# Interface substitutions in a nanobody against glutaredoxin

## Target, site and starting design

The target is glutaredoxin, a member of a family of small redox proteins with a thioredoxin-like fold; the sequence shown may be one domain of it.

Target sequence: MSFLRTASKTDIKSNDVVLFMKGTPDAPMCGFSRATVQIMQVQGVDFDTKVNAYNVLEDPELRESIKEYSEWPTIPQVYIKGEFIGGCDILLNMHQSGDLEDLLVKNEIIPPEAEEEK

The site combines helical and loop surface. One helix contributes Gly31, Phe32, Arg34, Ala35, Gln38 and Ile39, another Arg63 and Lys67, and a third Cys88, Asp89, Leu92 and Gln96. Loops supply Lys22, Met29, Cys30, Pro73, Thr74 and Ile75. The surface is therefore mixed, with apolar, polar and charged patches close together.

The binder is a nanobody of 116 residues, numbered sequentially along the chain and not by an antibody scheme.

Starting binder sequence: QVQLQESGGGLVQAGGSLRLSCAASGNTSSIKFMGWYRQAPGKEREFVAGIIGTLLLYADSVKGRFTISRDNAKNTVYLQMNSLKPEDTAVYYCAAEPSYRDDAYWGQGTQVTVSS

Predicted starting complex, target first:
């Protein structure tokens, strides 16, 4: 059973991208969280409109309960359209393979690259 | 257990250059992120630069002046600091983050002092 509070479960299910991280997107507090933010930014994700970020350093209960919920032992954790995608290592691998771009386009989080060419 | 040893700090005039090194030893195979933070007197520790895989990360205040690189054979990261300013004066800390825990390993710090 997950001890994750109902409000956090609702946010995960209701938002395009939910990011549990150390620090904030403007001021990440660890290397993995900073890399995750940069990867998503390079992919063209608009953090103002597409991302709900939670700073687990100011919420120790959330920090531990989100690990139980995802069955993933580290921060950061990325959810896209309610689905747990992974932490920094998973996103980095997907970024390098092109799978992350495909996932973001498929979920309408970023536009297809061809539409941005002119 | 991972140990980090910084070197290369010192006193330099504004506009000068320094190269910091951070050598990792111990159980280094799980280390994915290595990077640099700094702390000036009376300020909070702040991110400077880092490397994970082929991805390079820089704080805005150092972009264009600092370059991070890694020698995987030596488990060592380097921070080349050019065009140094008095505001770069701080203790510089090496950090290493393993993939299996959400804790980091830290070096003891090396002092960088930039005089006008």

In the starting model, all three CDR loops and framework residue Phe47, which rests on target Arg34, meet the target. Every structure here is computed, and every effect comes from a structure prediction model's scoring of the interface; no experiment confirms any of them. Each mutant is compared with the reference, the best-ranked design at that point.

## 1. p.Leu56Asn

p.Leu56Asn, applied to this binder, is predicted to yield a binder of the target equivalent to the reference, which stays in place. Leu56 sits in CDR2, where its backbone hydrogen-bonds to target Gln38. Asn56 only grazes that glutamine, while binder Asp102 comes to rest against target Arg63. Because the leucine's recorded contact is through its backbone, its side chain probably matters little here.

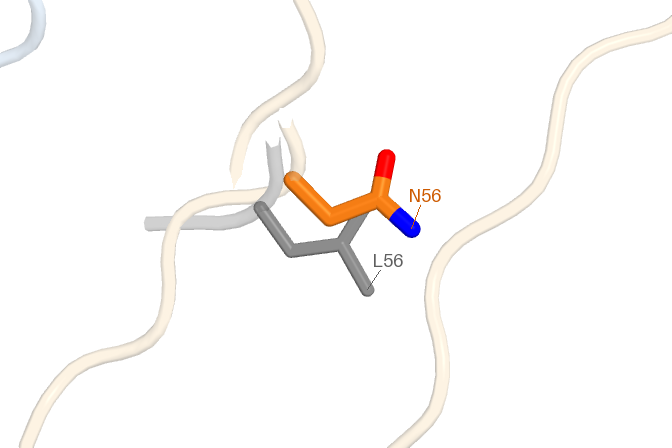
Close-up of p.Leu56Asn, with the old side chain in gray and the new one in orange; no target residue, which would be blue, is close enough to be drawn. Only one of the repeated predictions is pictured each time, with dashes for its possible hydrogen bonds; the text follows the consensus of the predictions, so the two can differ.

## 2. p.Leu57Tyr

Against the target, p.Leu57Tyr is predicted to make for a worse binder, so the reference is kept. Leu57, also in CDR2, lies against target Arg34, Ala35 and Gln38. Tyr57 keeps all three contacts and adds a side-chain hydrogen bond to the backbone of target Gly31. Elsewhere, binder Glu97 loses its contact with target Cys30. These changes do not clearly account for the loss; the added bond evidently does not compensate.

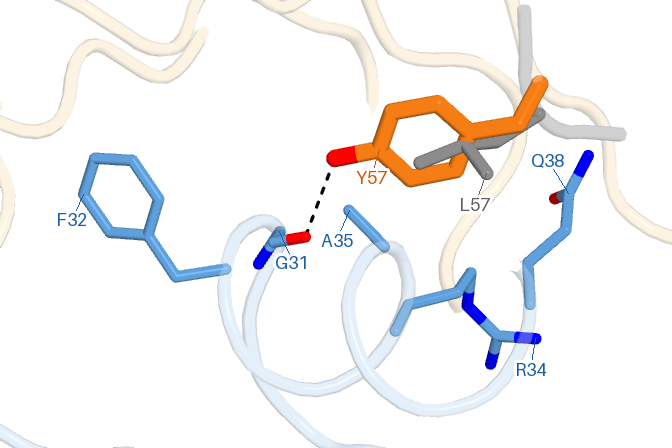
Close-up of p.Leu57Tyr with target residues Gly31, Phe32, Arg34, Ala35 and Gln38.

## 3. p.Leu57Pro/p.Ser99Val

Once p.Leu57Pro/p.Ser99Val is made, the binder is expected to grip the target far more loosely than the reference does, and the pair is not carried forward. In the reference, CDR2 Leu57 covers target Arg34, Ala35 and Gln38, while CDR3 Ser99 lightly meets target Phe32 and Thr74. The model finds no placement of the mutant that it trusts, so contacts cannot explain the drop or divide it between the two substitutions.

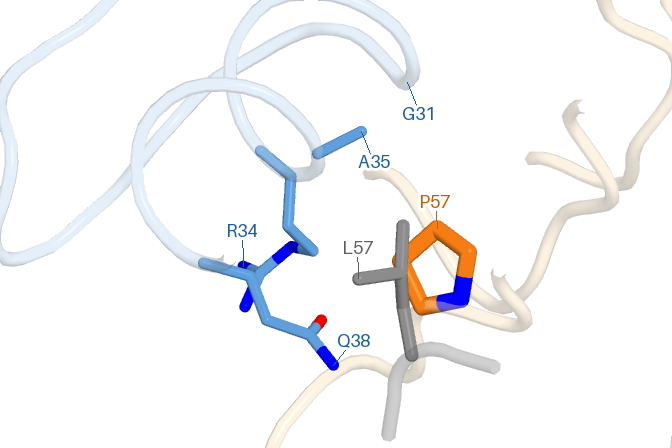
Close-up of p.Leu57Pro with target residues Gly31, Arg34, Ala35 and Gln38.

## 4. p.Ile52Trp

If we introduce p.Ile52Trp, what the model leads us to expect is looser binding, and the reference is unchanged. Ile52 in CDR2 sits against target Phe32 and Leu92. Trp52 retains both and also reaches target Ala35, Cys88 and Asp89. More contacts thus accompany a poorer prediction. The tryptophan may simply be too large for this spot, though the contacts alone do not show it.

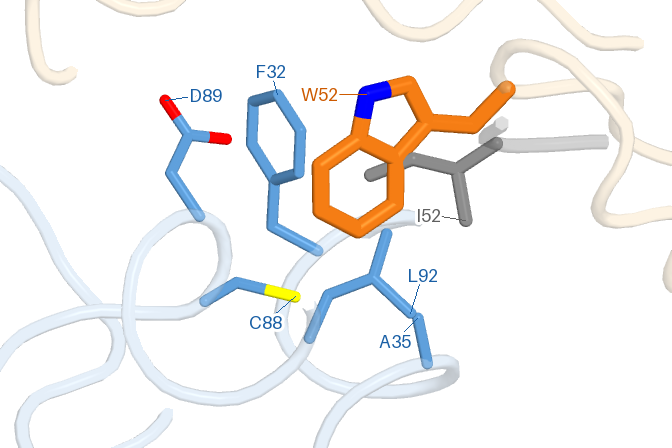
Close-up of p.Ile52Trp with target residues Phe32, Ala35, Cys88, Asp89 and Leu92.

## 5. p.Phe33Trp/p.Asp103Glu

p.Phe33Trp/p.Asp103Glu, applied to this binder, is predicted to yield a tighter binder of the target, and it becomes the reference. CDR1 Phe33 lies on target Gly31 and Phe32; Trp33 does the same and adds a side-chain hydrogen bond to the backbone of Gly31. In CDR3, Asp103 is only marginally near target Lys22, whereas Glu103 approaches both Lys22 and Arg63. Tryptophan's ability to combine aromatic contact with a hydrogen bond may help, but the two substitutions are not separated.

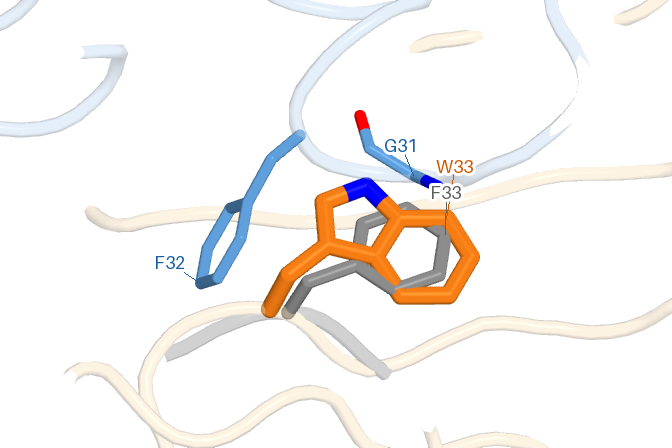
Close-up of p.Phe33Trp with target residues Gly31 and Phe32.

## 6. p.Gly53Ala/p.Tyr100Leu

Against the target, p.Gly53Ala/p.Tyr100Leu is predicted to make for an essentially unchanged binder, and the reference stands. Gly53 in CDR2 has no steady target contact, and Ala53 merely skims target Leu92 and Gln96. In CDR3, Tyr100 lightly meets target Thr74, while Leu100 settles against target Pro73. Both positions appear to lie at the margin of the interface, which would fit the lack of effect.

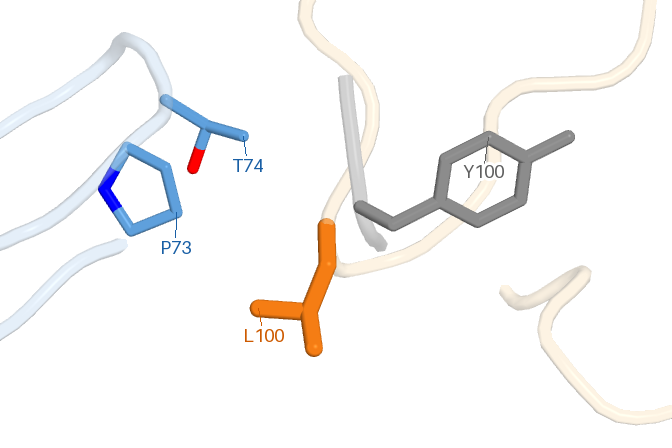
Close-up of p.Tyr100Leu with target residues Pro73 and Thr74.

## 7. p.Leu57Tyr

Once p.Leu57Tyr is made in the current reference, the binder is expected to grip the target far more loosely than that reference does, so the leucine stays. It again covers target Arg34, Ala35 and Gln38 from CDR2. This time the model gives the tyrosine mutant no reliable placement. The same substitution also scores poorly in the starting design, but the contacts do not reveal why the predicted loss is larger here.

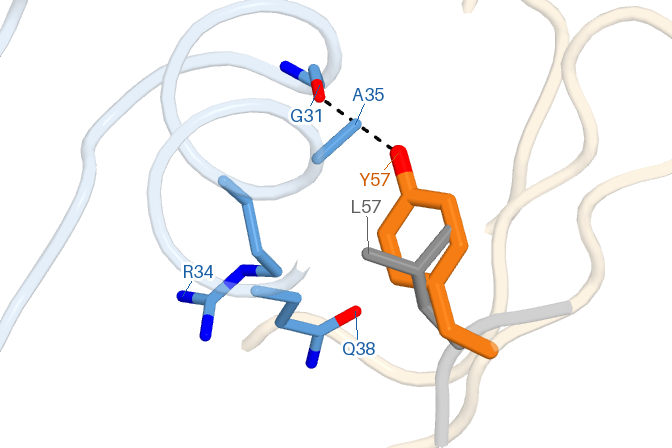
Close-up of p.Leu57Tyr in the current reference with target residues Gly31, Arg34, Ala35 and Gln38.

## 8. p.Lys32Leu

If we introduce p.Lys32Leu, what the model leads us to expect is tighter binding, and the mutant becomes the reference. Lys32 in CDR1 lies against target Phe32. Leu32 keeps that contact and also touches target Asp89. In CDR3, the backbone of binder Asp102 gains a hydrogen bond to target Arg63. An uncharged, apolar side chain probably suits the aromatic face of Phe32 better than lysine does.

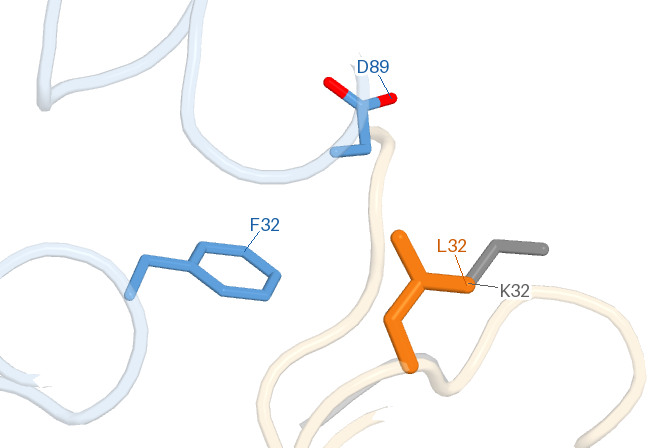
Close-up of p.Lys32Leu with target residues Phe32 and Asp89.

## 9. p.Ile52Asn/p.Leu57Val

p.Ile52Asn/p.Leu57Val, applied to this binder, is predicted to yield a much looser binder of the target, and the reference is retained. Both residues belong to CDR2: Ile52 rests on target Phe32 and Leu92, and Leu57 on target Arg34, Ala35 and Gln38. No dependable placement emerges for the mutant. Polar Asn52 is plausibly a poor match for an apolar patch, but the share owed to Val57 is unknown.

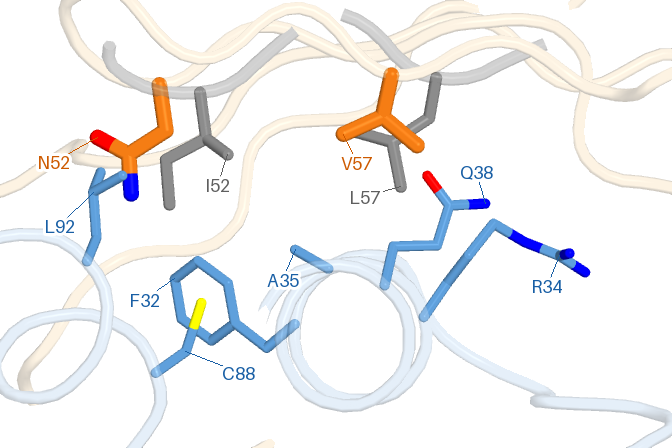
Close-up of p.Ile52Asn/p.Leu57Val with target residues Phe32, Arg34, Ala35, Gln38, Cys88 and Leu92.

## 10. p.Thr54Gly

Against the target, p.Thr54Gly is predicted to make for a binder no better or worse than the reference, which remains. Thr54 in CDR2 hydrogen-bonds to target Gln96; Gly54, lacking a side chain, only brushes it. Meanwhile, binder Asp102 moves against target Thr74. The bond to Gln96 therefore seems to contribute little, or its loss is offset elsewhere.

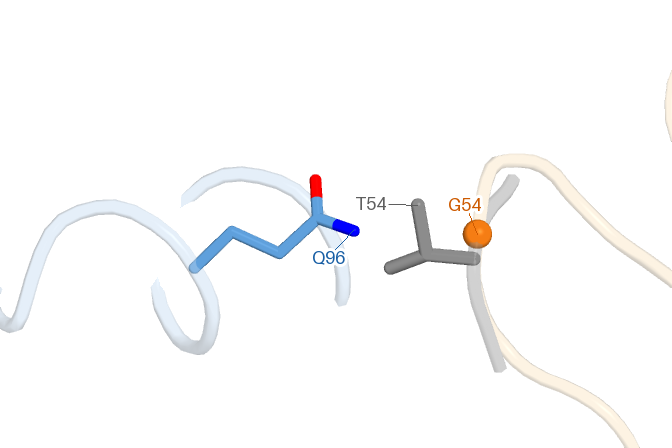
Close-up of p.Thr54Gly with target residue Gln96.

## 11. p.Ile52Leu/p.Asp102Ser

Once p.Ile52Leu/p.Asp102Ser is made, the binder is expected to grip the target far more loosely than the reference does, and neither substitution is kept. Leu52 preserves the CDR2 contacts with target Phe32 and Leu92. In CDR3, Asp102 forms salt bridges with target Lys22, Arg63 and Lys67; Ser102 retains hydrogen bonds to Lys22 and Arg63 only. Binder Leu32, Glu97 and Glu103 also lose contacts. Loss of negative charge beside a basic patch is a likely contributor, although the substitutions are paired.

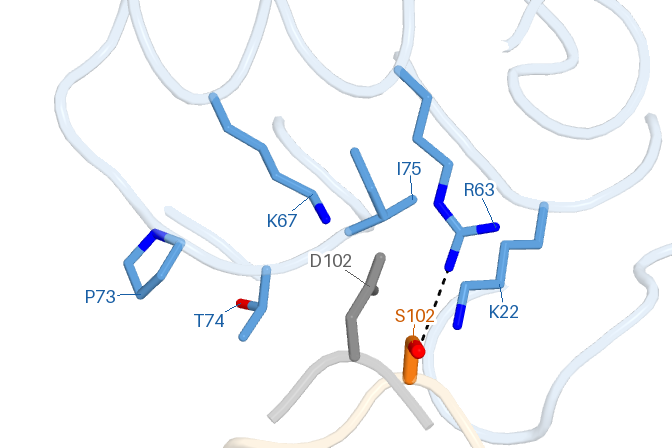
Close-up of p.Asp102Ser with target residues Lys22, Arg63, Lys67, Pro73, Thr74 and Ile75.

## 12. p.Leu55Asn/p.Ser99Asp

If we introduce p.Leu55Asn/p.Ser99Asp, what the model leads us to expect is much looser binding, so the reference holds. Leu55 in CDR2 nestles against target Ala35, Ile39 and Leu92, while CDR3 Ser99 makes slight contact with target Phe32 and Thr74. The mutant has no credible placement. Polar Asn55 would suit the apolar patch poorly, but the effect of Asp99 cannot be separated.

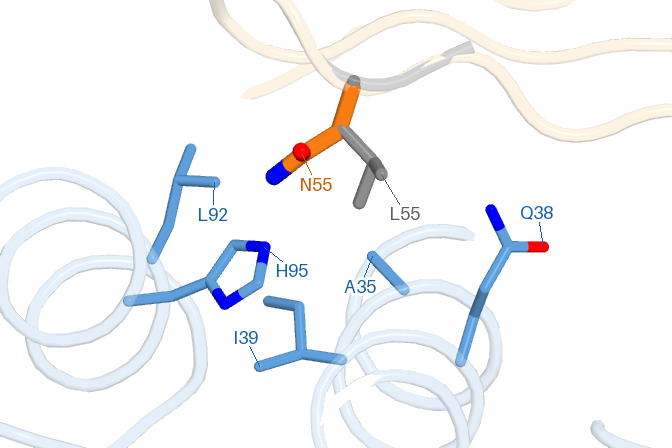
Close-up of p.Leu55Asn, laid onto the earlier design's pose, with target residues Ala35, Gln38, Ile39, Leu92 and His95.

## 13. p.Leu32Ala/p.Asp102Ser

p.Leu32Ala/p.Asp102Ser, applied to this binder, is predicted to yield a looser binder of the target, and the reference persists. In CDR1, Ala32 still meets target Phe32 but loses Asp89. In CDR3, Ser102 hydrogen-bonds to target Lys22 and Arg63 without the salt bridges Asp102 makes to them and to Lys67. Trp33 gains a hydrogen bond to the backbone of target Gly31, yet the prediction still falls. Smaller size at 32 and lost charge at 102 may both contribute.

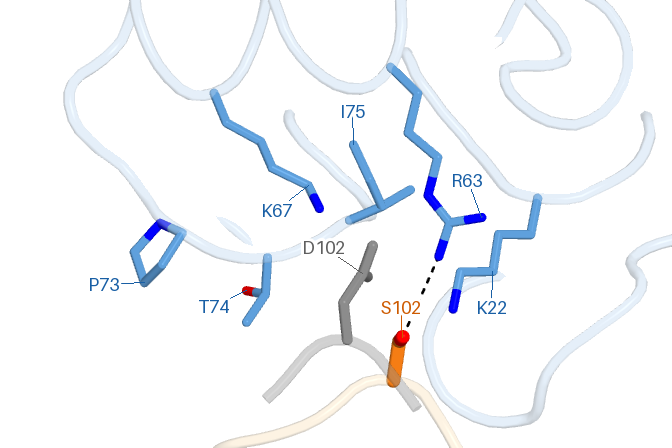
Close-up of p.Asp102Ser, made alongside p.Leu32Ala, with target residues Lys22, Arg63, Lys67, Pro73, Thr74 and Ile75.

## 14. p.Trp33Ser/p.Glu97Tyr

Against the target, p.Trp33Ser/p.Glu97Tyr is predicted to make for a far worse binder, and the reference is unaltered. CDR1 Trp33 lies on target Gly31 and Phe32. CDR3 Glu97 touches Cys30, Gly31 and Phe32 of the target, and its side chain hydrogen-bonds to the backbone of the latter two. The model cannot place the mutant with confidence. Removing the aromatic ring at 33 plausibly hurts, but the pair leaves each role unresolved.

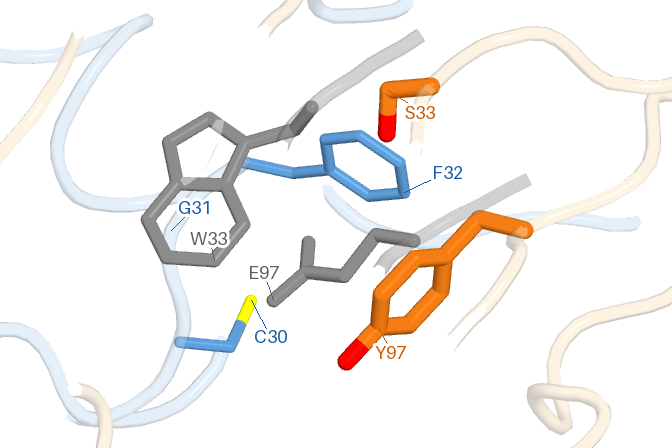
Close-up of p.Trp33Ser/p.Glu97Tyr with target residues Cys30, Gly31 and Phe32.

## 15. p.Leu57Asn

Once p.Leu57Asn is made, the binder is expected to grip the target more tightly than the reference does, and the mutant takes its place. In CDR2, Leu57 lies on target Arg34, Ala35 and Gln38. Asn57 gives up Ala35, keeps the other two and gains a hydrogen bond to Gln38. Binder Leu55 now also meets Gln38, and binder Asp102 no longer sits near the like charge of target Glu64. A small polar side chain seems well matched to polar Gln38.

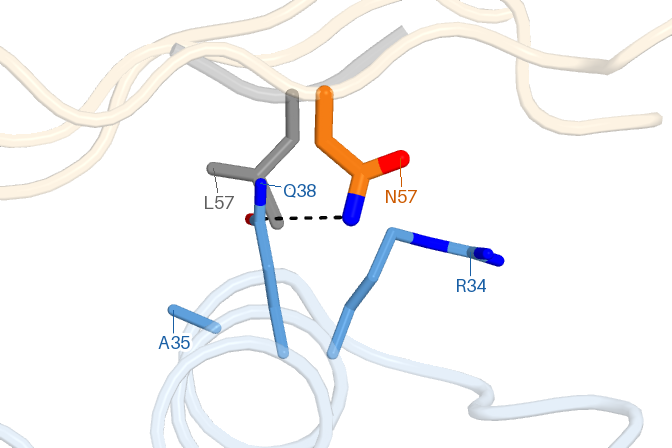
Close-up of p.Leu57Asn with target residues Arg34, Ala35 and Gln38.

## 16. p.Leu55Thr

If we introduce p.Leu55Thr, what the model leads us to expect is looser binding, and the reference keeps its leucine. From CDR2, Leu55 presses against target Ala35, Gln38 and Ile39. Thr55 has only fleeting contact with Gln38 and Leu92. The smaller, more polar side chain probably covers this largely apolar patch less well.

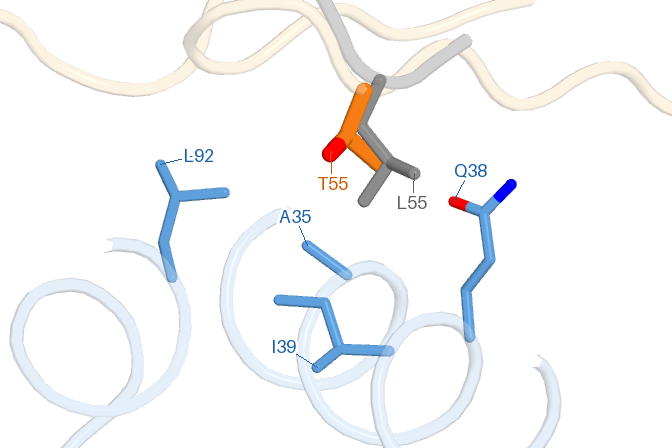
Close-up of p.Leu55Thr with target residues Ala35, Gln38, Ile39 and Leu92.

## 17. p.Ile52Lys/p.Asp102Gly

p.Ile52Lys/p.Asp102Gly, applied to this binder, is predicted to yield a far looser binder of the target, and it is not adopted. CDR2 Ile52 rests on target Phe32 and Leu92; CDR3 Asp102 has salt bridges with target Lys22, Arg63 and Lys67. The mutant lacks a trustworthy placement. Charge is added at an apolar patch and removed from a basic one, so either change could be harmful.

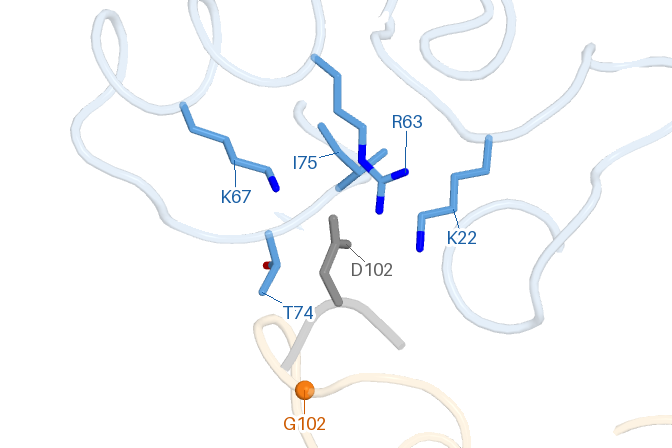
Close-up of p.Asp102Gly, laid onto the earlier design's pose, with target residues Lys22, Arg63, Lys67, Thr74 and Ile75.

## 18. p.Glu97Leu/p.Asp102Gln

Against the target, p.Glu97Leu/p.Asp102Gln is predicted to make for a much worse binder, leaving the reference as it is. Both residues lie in CDR3. Glu97 hydrogen-bonds through its side chain to the backbone of target Gly31 and Phe32, which leucine cannot do. Asp102 pairs with three basic target residues, and glutamine carries no charge to replace it. The model offers no firm placement, and the two losses remain entangled.

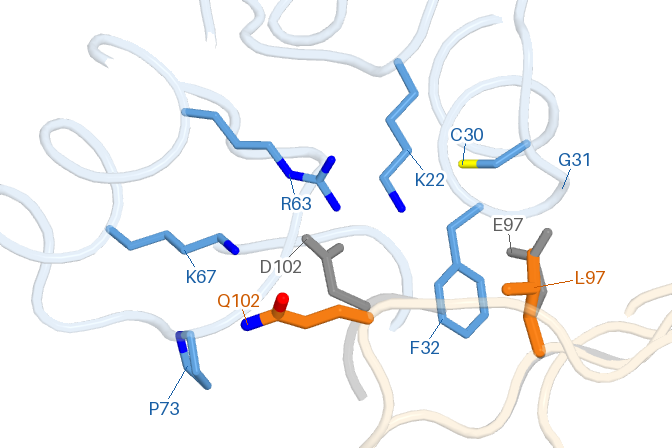
Close-up of p.Glu97Leu/p.Asp102Gln, laid onto the earlier design's pose, with target residues Lys22, Cys30, Gly31, Phe32, Arg63, Lys67 and Pro73.

## 19. p.Ser99Arg/p.Arg101Tyr

Once p.Ser99Arg/p.Arg101Tyr is made, the binder is expected to grip the target more tightly than the reference does, and the mutant replaces it. In CDR3, Ser99 only skirts target Phe32 and Thr74, whereas Arg99 forms a salt bridge with target Asp89. Position 101 stays in slight contact with Thr74 either way. Binder Asp102 also gains contact with target Lys67 and Thr74. The new charge pairing is the likeliest benefit, but Tyr101 is not tested alone.

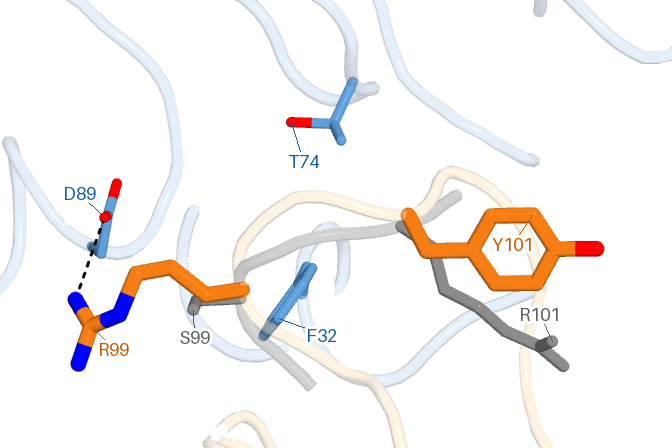
Close-up of p.Ser99Arg/p.Arg101Tyr with target residues Phe32, Thr74 and Asp89.

## Final design

The last mutant is the best design overall, and its predicted improvement over the starting binder is large. It carries p.Lys32Leu, p.Phe33Trp, p.Leu57Asn, p.Ser99Arg, p.Arg101Tyr and p.Asp103Glu.

Final binder sequence: QVQLQESGGGLVQAGGSLRLSCAASGNTSSILWMGWYRQAPGKEREFVAGIIGTLLNYADSVKGRFTISRDNAKNTVYLQMNSLKPEDTAVYYCAAEPRYYDEAYWGQGTQVTVSS

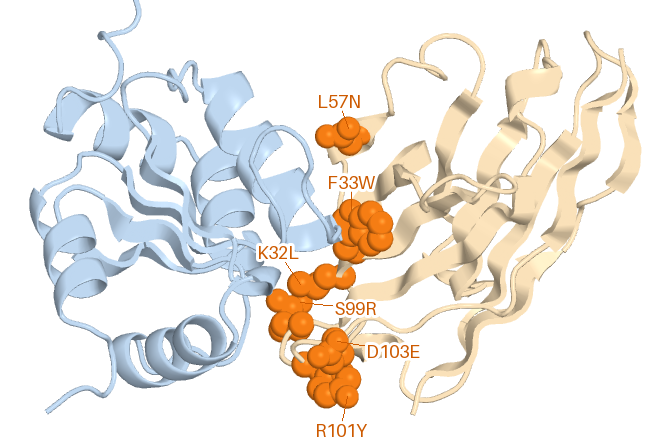
The whole final complex, with the target in pale blue, the binder in pale orange and the side chains that differ from the start as orange spheres.

## What this target wants from a binder

The predictions favor apolar side chains over target Phe32, Ala35, Ile39 and Leu92. Leucine at 32 outperforms lysine, and leucine at 55 outperforms threonine. Isoleucine is the best residue tried at 52: tryptophan alone is worse, while leucine, asparagine and lysine appear only in losing pairs. Tryptophan at 33 looks favorable beside Gly31 and Phe32, though its gain arrives together with Glu103.

Position 57 favors a small polar side chain. Asparagine, which bonds to target Gln38, is the only improvement there; tyrosine fails in two backgrounds, and proline and valine fail only in combination.

The basic patch of Lys22, Arg63 and Lys67 calls for acid. Every mutant lacking Asp102 is predicted to be worse, although each carries a second substitution. Glu97 likewise seems worth keeping for its bonds to the target backbone, again on paired evidence. Near target Asp89, arginine at 99 is favored, with the caveat that Tyr101 accompanies it.

Positions 54 and 56 tolerate the single substitutions tried, and 53 and 100 tolerate theirs as a pair, so they offer less leverage. What the predictions advise against is polarity or charge over the apolar patch, loss of acid beside the basic one, and trust in contact number alone: Trp52 touches more of the target and still ranks lower.